# Reading an antibody interface with a cupin protein

The starting design was an antibody Fv directed at a bacterial cupin domain-containing protein.

Target: MQDSFIKLTDFDKSAIYLTDYSGFSEWERHPAGDELVHVIEGETTLVLLNDGIESKNKLLSGEFLVVPQGVWHRFESPKGLKVLTITPPPTEHSIIKPG

Starting design: VH: QVQLVQSGAEVKKPGSSVKVSCKASGGLLSRQAIGWVRQAPGQGLEWVGSVLLSSGTANYARKFQGRVTITADKSSNIAYMELTSLRFEDTAVYYCARVLRLFRPGSSSSIPLGMDVWGQGTTVTVSS VL: QSALTQPPSASGSPGQSVTISCTGTYNDVEGIDFVSWYQQHAGKVPKLMIFEDSRRPSGVPDRFSGSKSGNTASLTVSGLQAEDEADYYCSSVASNRKTLVFGGGTKLTVL

Modelled complex:
């Protein structure tokens, strides 16, 4: 799928992004602060990794979750997802589950 | 529930071309990737290539580059695989399948993780 | 000829466990990656059993398990049942990270 990844604006020490895609994201974390994840359309299972243990959080349209600072997470969205995030830079990525 | 329905069987002569269709229905299919896999009689599975339904961006196995074109019509959610300069060894069942993708937001590329929904297959026979 | 080597056959009795190997023939440092496994009964379309090395799609029984160590992936079928008799194919991402390659397949027989 061709992803849509758009920075809408700066917001304090973060930026607001709108992202539209389907599939599975790489693992990510934001060492500088918390991230707001707000589902606009579709759904995701947002997987948070705490001490190697996965916590799966299903989010439907209109729902949101805060990803705590430094927590590795992954979007599992095979059905499609349009998501608004408020994300503090930088973002660290890992193809392989961190551990 | 995603479903993939393919066009019917084809009998072709060597040197000609074949174009197989794969119609996707159910779910949010405009954001999906469709892969093509073939299986010659008595043989294993072989990757041909894939296409993103939203953009028409395609990738091909090296063996087929220059002979295959994989396209998508996003308005109808139909993917196509066209194979040219047909040879007897191109006789096979051609499957389409939904490709599960691993990606990084903002990146133009993704990694195929596997194929979870399969079409029924289209038999292509190349004979003189 | 495939870039992934599987034994051409495997067998077991009902209730036993059988492991099918899948070994990369590449000389690169990464080897096999993002392994998936497919079950195909005679005359039927393939079914995804494992992806991302060890993940099961919804509806696949937990007696099917996948693992990877070095350049070898394994599919283990525990509690073997008659309906497990099928061809099994592994797949890995090619070195370009955009296309797939398949193993030659393993015919699993339940004795």
């Amino acid at each position: 799928m061709q992803d849509s990844f758009i920075k809408l604006t700066d917001f304090d020490k973060s930026a607001i992004y709108l992202t539209d895609y389907s599939g599975f994201s790489e693992w990510e974390r934001h060492p500088a602060g918390d991230e707001l994840v707000h589902v606009i359309e579709g759904e995701t299972t947002l997987v948070l990794l705490n001490d190697g243990i996965e916590s799966k959080n299903k989010l439907l349209s209109g729902e949101f979750l805060v990803v705590p600072q430094g927590v590795w997470h992954r979007f599992e969205s095979p059905k499609g997802l349009k998501v608004l995030t408020i994300t503090p830079p930088p973002t660290e990525h890992s193809i392989i589950k961190p551990g | 529930q995603v479903q993939l329905v393919q066009s019917g069987a084809e009998v072709k002569k060597p040197g000609s071309s074949v174009k197989v269709s794969c119609k996707a229905s159910g779910g949010l299919l405009s954001r999906q990737a469709i892969g093509w896999v073939r299986q010659a009689p008595g043989q294993g599975l072989e990757w041909v290539g894939s296409v993103l339904l939203s953009s028409g961006t395609a990738n091909y196995a090296r063996k087929f580059q220059g002979r295959v074109t994989i396209t998508a019509d996003k308005s109808s959610n139909i993917a196509y695989m066209e194979l040219t300069s047909l040879r007897f060894e191109d006789t096979a069942v051609y499957y389409c399948a939904r490709v599960l993708r691993l990606f990084r937001p903002g990146s133009s590329s993704s990694i195929p993780l596997g194929m979870d929904v399969w079409g029924q297959g289209t038999t292509v026979t190349v004979s003189s | 000829q495939s870039a992934l080597t599987q034994p051409p056959s495997a067998s077991g009795s009902p209730g036993q466990s059988v492991t099918i190997s899948c070994t990369g023939t590449y000389n690169d440092v990464e080897g096999i990656d993002f392994v998936s496994w497919y079950q195909q009964h005679a005359g039927k379309v393939p079914k995804l059993m494992i992806f991302e090395d060890s993940r099961r799609p919804s509806g696949v029984p937990d007696r099917f398990s996948g693992s990877k160590s070095g350049n070898t992936a394994s599919l283990t079928v525990s509690g073997l049942q008659a309906e497990d008799e099928a061809d099994y194919y592994c797949s890995s991402v090619a070195s370009n990270r955009k296309t797939l390659v398949f193993g030659g397949g393993t015919k699993l027989t339940v004795l």

Numbering runs sequentially along each chain. All structures and outcomes here are model predictions, untested by experiment.

Heavy-chain CDR-H3 lay along the target's Ser22–Glu26 loop, with heavy-chain Arg101 and Phe103 making backbone hydrogen bonds to it. Heavy-chain Leu100, Leu102, Phe103 and Leu113 and light-chain Phe51 surrounded target Phe24. Salt bridges joined heavy-chain Arg104 to target Glu26, and light-chain Glu52 and Arg55 to target Arg74 and Glu76, respectively.

Each step tested replacements in the working design, the best so far.

## 1. Heavy-chain p.Leu28Ile/p.Arg104Tyr

This variant was predicted to bind far more loosely than the working design. In CDR-H1, heavy-chain Ile28 kept leucine's contact with target Gly80 and added Glu41 and the Lys79 backbone. Heavy-chain Tyr104 still touched target Glu26 but lost the salt bridge and the His93 contact. Removing that charge pair may have outweighed the gains.

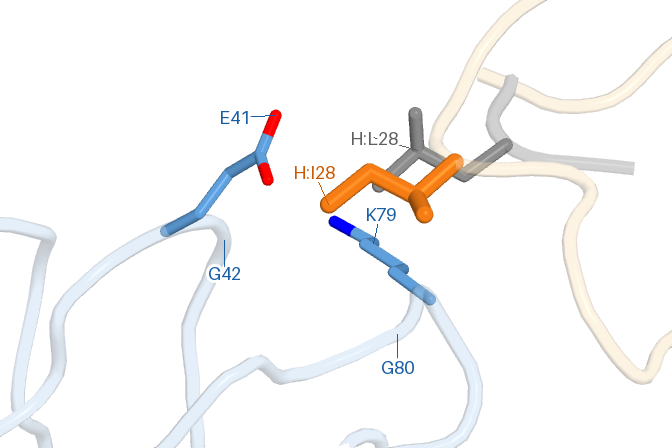
Heavy-chain p.Leu28Ile near target Glu41, Lys79 and Gly80, with the old side chain gray, the new orange and target residues blue. Each close-up shows one of several predicted models, with close polar atoms joined by dashes; the text counts only contacts that most of the models share.

## 2. Heavy-chain p.Arg104Lys and light-chain p.Glu52Ser

With these replacements, predicted binding appeared greatly diminished. The variant could not be placed reliably, leaving its contacts unknown. Both original residues had formed salt bridges. Serine cannot supply one, and lysine, though positive, lacks arginine's broad hydrogen-bonding group.

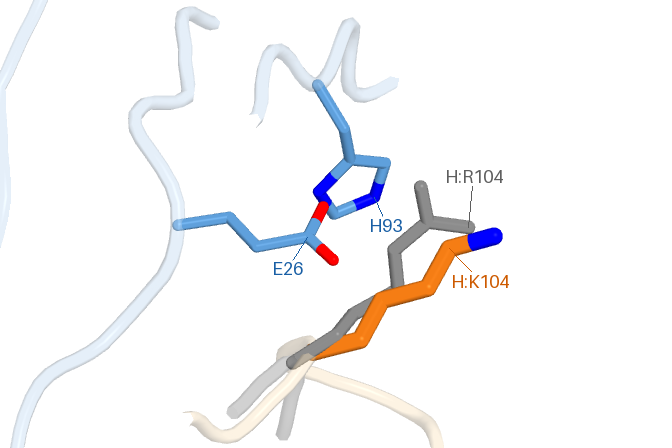
Heavy-chain p.Arg104Lys beside target Glu26 and His93.

## 3. Heavy-chain p.Arg104Asn/p.Leu113Phe

The thing to know about this pair is that it weakened the predicted interaction. Heavy-chain Asn104 hydrogen-bonded to target Glu26, but without arginine's charge or its reach to His93. Heavy-chain Phe113 met target Phe24, as leucine had. Three setbacks involving heavy-chain Arg104 suggested that it mattered, although it was never replaced alone.

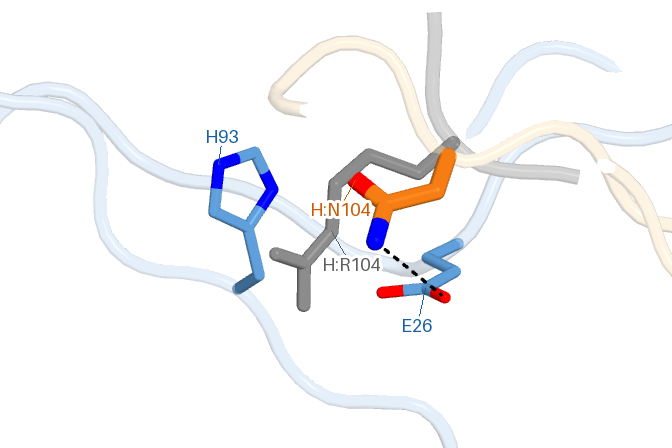
Heavy-chain p.Arg104Asn with target Glu26 and His93.

## 4. Heavy-chain p.Arg98Tyr and light-chain p.Glu52Leu

Here predicted binding held about steady, and the working design stayed. At the base of CDR-H3, heavy-chain Arg98 had grazed target Pro78, while tyrosine made no lasting contact. Light-chain Leu52 gave up the salt bridge and merely brushed target Arg74. Evidently a salt bridge could be lost without an overall penalty.

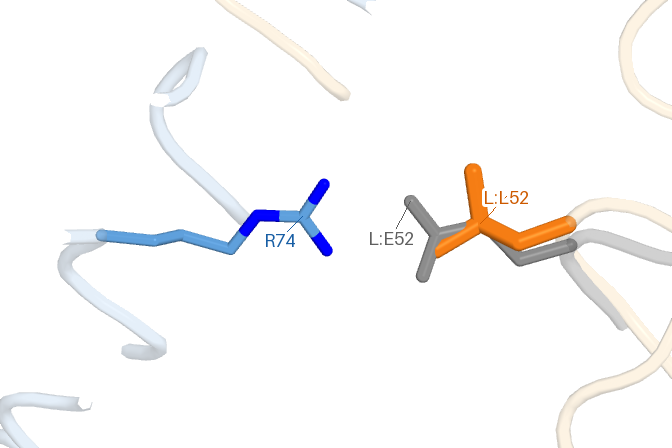
Light-chain p.Glu52Leu beside target Arg74.

## 5. Heavy-chain p.Leu28Glu/p.Pro105Gln

This variant was modelled as a looser binder than the working design. Heavy-chain Glu28 lost the contact with target Gly80. In CDR-H3, heavy-chain Gln105 kept proline's contact with target Phe5 and reached Glu28 too. A polar amide may have suited that partly aromatic site poorly, but either replacement could have been responsible.

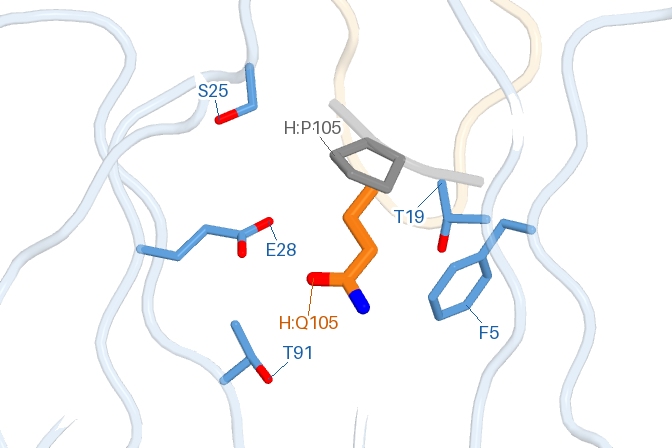
Heavy-chain p.Pro105Gln among target Phe5, Thr19, Ser25 and Glu28.

## 6. Heavy-chain p.Arg31Thr/p.Pro105Phe

With this pair, predicted binding appeared enhanced, and both replacements entered the working design. In CDR-H1, heavy-chain Arg31 had rested against target Tyr21. Threonine also reached Asp20 and hydrogen-bonded with Asp3 and Ser22. Heavy-chain Phe105 extended beyond target Phe5 to Thr19, Tyr21, Ser25, Glu28 and Phe75. Its ring probably filled an aromatic pocket that proline had left largely empty, though the new hydrogen bonds may share the credit.

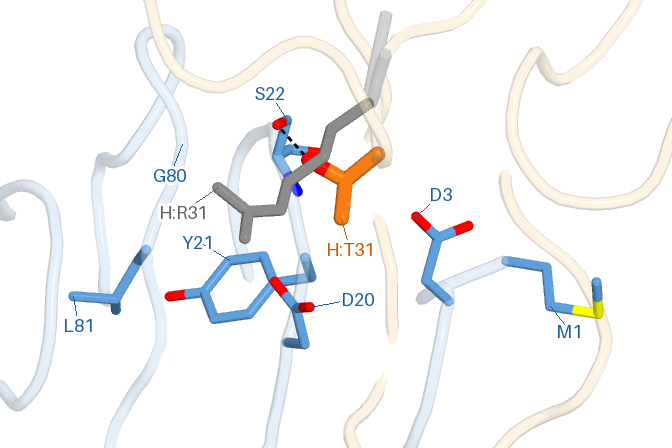
Heavy-chain p.Arg31Thr near target Asp3, Asp20, Tyr21 and Ser22.

## 7. Heavy-chain p.Leu102Gln and light-chain p.Val29Ile/p.Ser95Asp

These replacements strengthened the predicted interaction, and all three were carried forward. Heavy-chain Leu102 had touched target Phe24, Ser25 and Glu26. Glutamine retained Glu26 and reached Ile95, hydrogen-bonding to its backbone as leucine's side chain could not. Heavy-chain Ile111 also gained contact with target Ile95. Neither light-chain position touched the target consistently, before or after, making glutamine the likeliest contributor, though unproven.

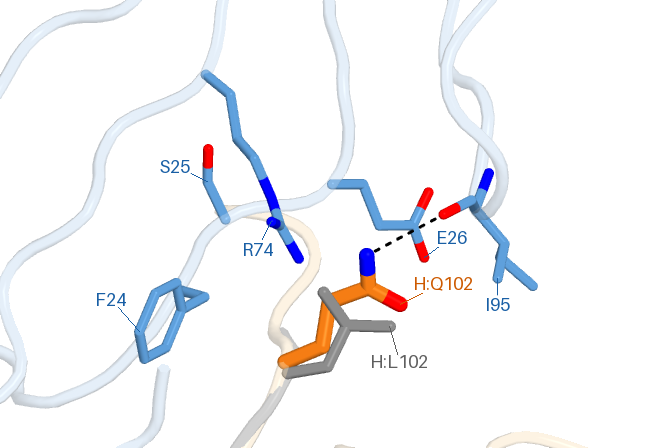
Heavy-chain p.Leu102Gln among target Phe24, Ser25, Glu26 and Ile95.

## 8. Heavy-chain p.Leu28Gly/p.Arg98Tyr

The takeaway was that predicted binding improved, and both replacements were kept. Heavy-chain Leu28 had touched target Glu41 and Gly80, and heavy-chain Arg98 had hydrogen-bonded to the target's Pro78 backbone. Neither successor made stable contact, and heavy-chain Thr31 lost its hydrogen bonds to target Ser22.

However, heavy-chain Arg101 gained a salt bridge with target Asp3, and heavy-chain Gly106 a backbone hydrogen bond to target Tyr21. The benefit may have come indirectly, from CDR-H3 settling differently.

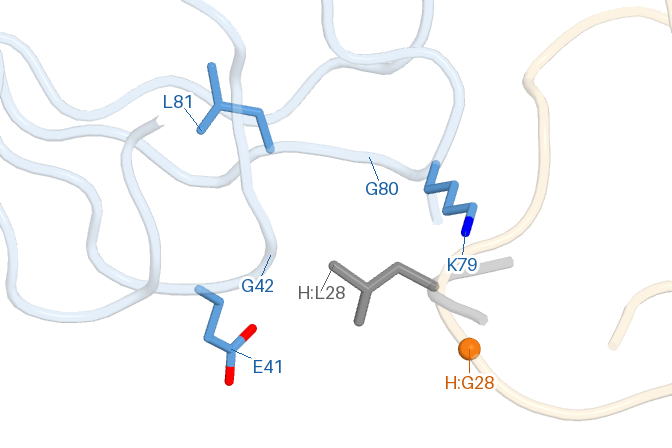
Heavy-chain p.Leu28Gly near target Glu41, Lys79 and Gly80.

## 9. Heavy-chain p.Leu100Phe/p.Ser109Arg

This variant was expected to bind much more loosely than the working design. No dependable arrangement emerged. Heavy-chain Leu100 had nestled against target Phe24, and heavy-chain Ser109 had skimmed target Glu26. Both replacements added bulk to CDR-H3, so crowding was one possible cause.

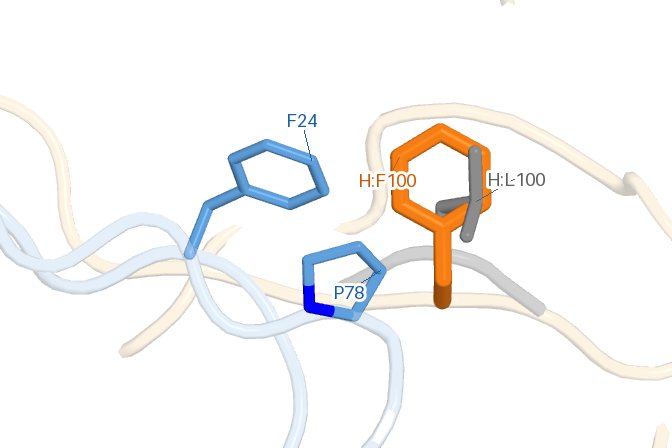
Heavy-chain p.Leu100Phe laid onto the earlier design's pose, beside target Phe24 and Pro78.

## 10. Heavy-chain p.Arg101Lys/p.Phe105Arg and light-chain p.Arg97Gly

With these three, predicted binding appeared diminished. Heavy-chain Lys101 kept the backbone bond to target Phe24 but lost arginine's links to Asp3 and Ser22. Heavy-chain Arg105 formed salt bridges with target Glu28 and Glu35 while giving up Thr19, Tyr21 and Ser25. In CDR-L3, light-chain Gly97 lost contact with target Ile95. The new charge pairs apparently could not cover these combined losses.

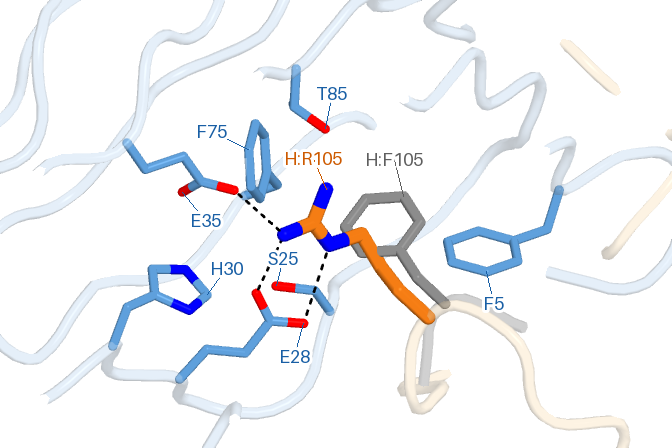
Heavy-chain p.Phe105Arg among target Phe5, Glu28, Glu35 and Phe75.

## 11. Heavy-chain p.Leu29Glu/p.Leu100Tyr

This pair greatly weakened the predicted interaction. The binder's placement was too uncertain to read contacts. Heavy-chain Leu29 had only brushed target Met1, but a charge there could have disturbed CDR-H1. Heavy-chain Tyr100 again put a ring where leucine had fitted against target Phe24.

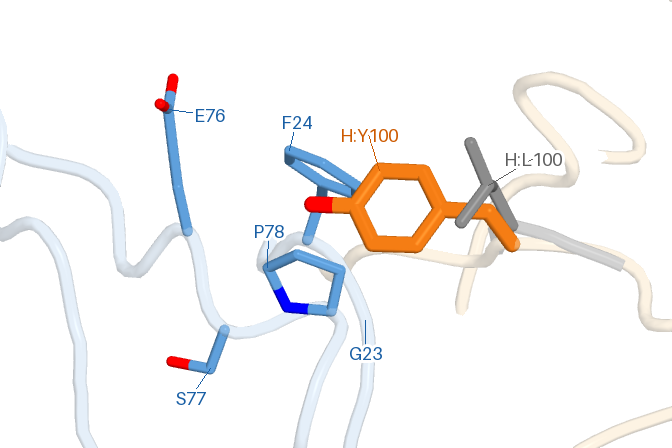
Heavy-chain p.Leu100Tyr laid onto the earlier design's pose, near target Phe24 and Pro78.

## 12. Heavy-chain p.Thr31Ser/p.Gly106Asp

The upshot was that predicted binding deteriorated. Heavy-chain Ser31, like threonine, only grazed target Ser22. Heavy-chain Asp106 touched target Phe5 but lost glycine's backbone hydrogen bond to Tyr21. Glycine may have permitted a backbone shape that aspartate adopted less readily.

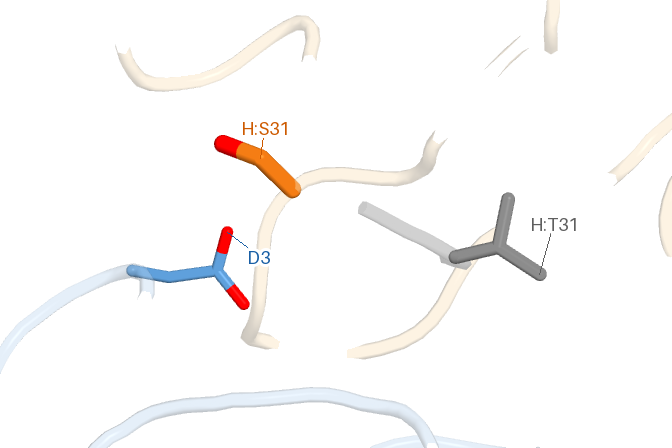
Heavy-chain p.Thr31Ser near target Asp3, with the old binder laid onto the new pose.

## 13. Heavy-chain p.Leu100Thr/p.Phe103Tyr

This variant was predicted to be a far looser binder than the working design. The model found no convincing placement. Heavy-chain Thr100 offered target Phe24 less nonpolar surface than leucine. Heavy-chain Phe103 had lain along target Tyr21 through Ser25, where an added hydroxyl might not have fitted.

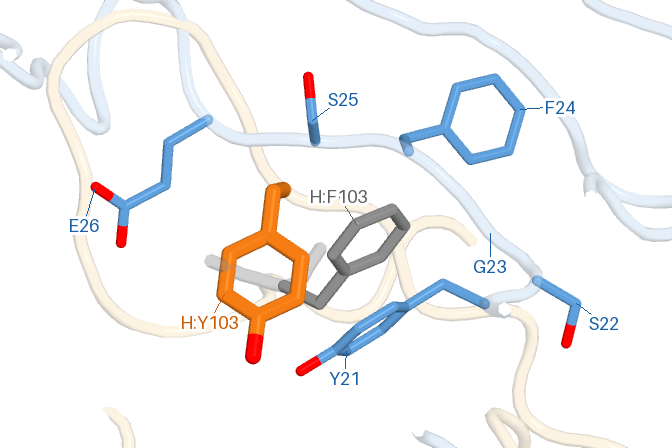
Heavy-chain p.Phe103Tyr laid onto the earlier design's pose, along target Tyr21 through Glu26.

## 14. Heavy-chain p.Phe105Asp/p.Leu113Ile

With this pair, predicted binding appeared sharply diminished. Heavy-chain Ile113 preserved the contact with target Phe24. Heavy-chain Asp105 kept only target Phe5 from phenylalanine's pocket and sat near the likewise negative Glu28, and the binder shifted. Lost packing and charge repulsion were plausible causes.

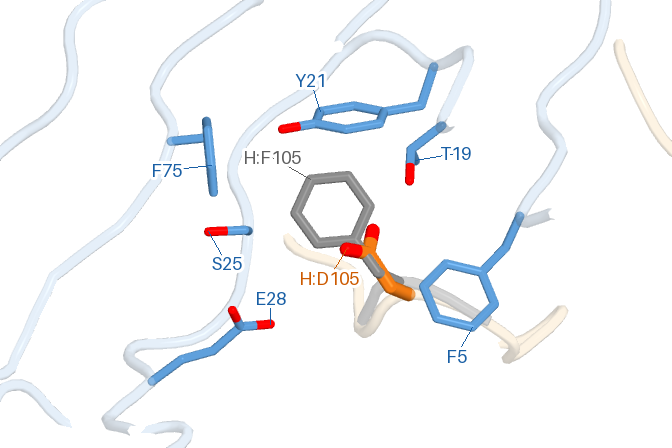
Heavy-chain p.Phe105Asp among target Phe5, Tyr21, Glu28 and Phe75.

## 15. Heavy-chain p.Arg101Asn/p.Phe105Trp

These replacements weakened the predicted interaction. Heavy-chain Trp105 retained phenylalanine's contacts and added a hydrogen bond to target Glu28. Heavy-chain Asn101, like lysine earlier, kept the backbone bond to target Phe24 but lost Asp3 and Ser22. That pointed toward the missing arginine, without clearing tryptophan.

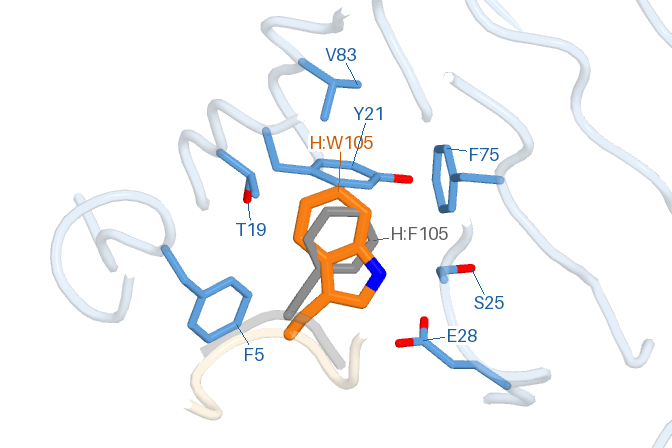
Heavy-chain p.Phe105Trp among target Phe5, Tyr21, Glu28 and Phe75.

## 16. Heavy-chain p.Ser54Phe/p.Leu100Pro and light-chain p.Phe51Met

The takeaway was that predicted binding deteriorated severely. In CDR-H2, heavy-chain Phe54 traded serine's hydrogen bonds with target Gln2 and Asp3 for packing against Met1 and Gln2. Heavy-chain Pro100 still touched target Phe24, but light-chain Met51, in the framework, lost that contact. The binder shifted, and heavy-chain Arg101 let go of target Asp3 and Ser22. Several anchors were probably disturbed together.

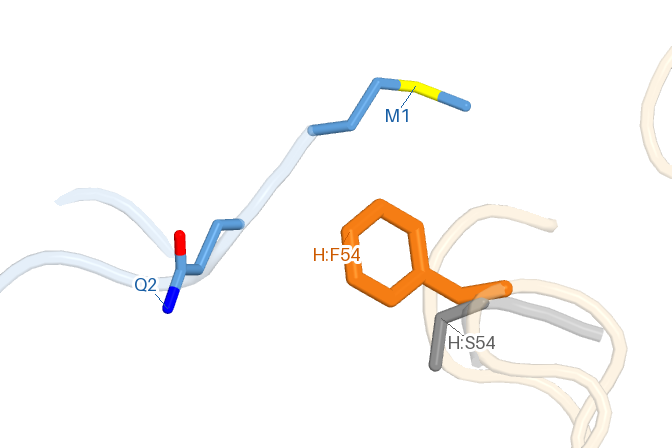
Heavy-chain p.Ser54Phe near target Met1 and Gln2, with the old binder laid onto the new pose.

## What this target wants from a binder

The best design came from step 8, carrying heavy-chain p.Leu28Gly/p.Arg31Thr/p.Arg98Tyr/p.Leu102Gln/p.Pro105Phe and light-chain p.Val29Ile/p.Ser95Asp. It was predicted to bind far better than the start, with a confidently modelled interface.

Final design: VH: QVQLVQSGAEVKKPGSSVKVSCKASGGGLSTQAIGWVRQAPGQGLEWVGSVLLSSGTANYARKFQGRVTITADKSSNIAYMELTSLRFEDTAVYYCAYVLRQFRFGSSSSIPLGMDVWGQGTTVTVSS VL: QSALTQPPSASGSPGQSVTISCTGTYNDIEGIDFVSWYQQHAGKVPKLMIFEDSRRPSGVPDRFSGSKSGNTASLTVSGLQAEDEADYYCSSVADNRKTLVFGGGTKLTVL

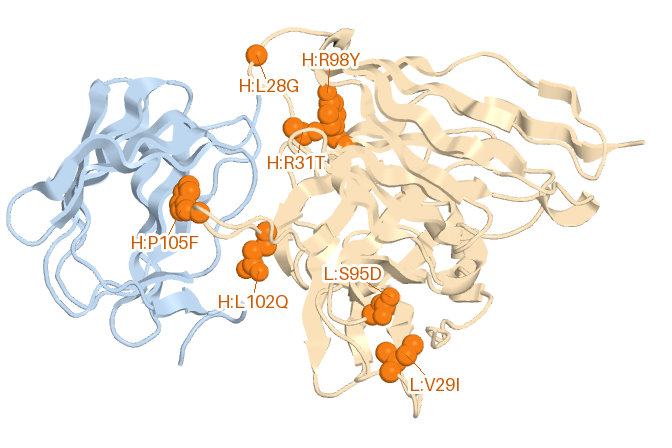
The final complex, with the target pale blue, the binder pale orange and side chains differing from the start as orange spheres.

Because replacements always came in groups, individual preferences remain inferences. The predictions favored a CDR-H3 bonded backbone to backbone with target Phe24 and Glu26. Around target Phe24, they favored nonpolar heavy-chain Leu100, Phe103 and Leu113 and light-chain Phe51. Heavy-chain Phe105 suited the pocket formed by target Phe5, Tyr21 and Phe75.

Among polar contacts, they favored arginines at heavy-chain 101 and 104, facing target Asp3 and Glu26. Heavy-chain Gln102 suited the target's Ile95 backbone, small heavy-chain Ser54 suited target Asp3, and heavy-chain Gly106 bonded to target Tyr21.

The predictions disfavored variants that replaced either arginine, even with lysine, exchanged heavy-chain Leu100, or put a charge at heavy-chain 105.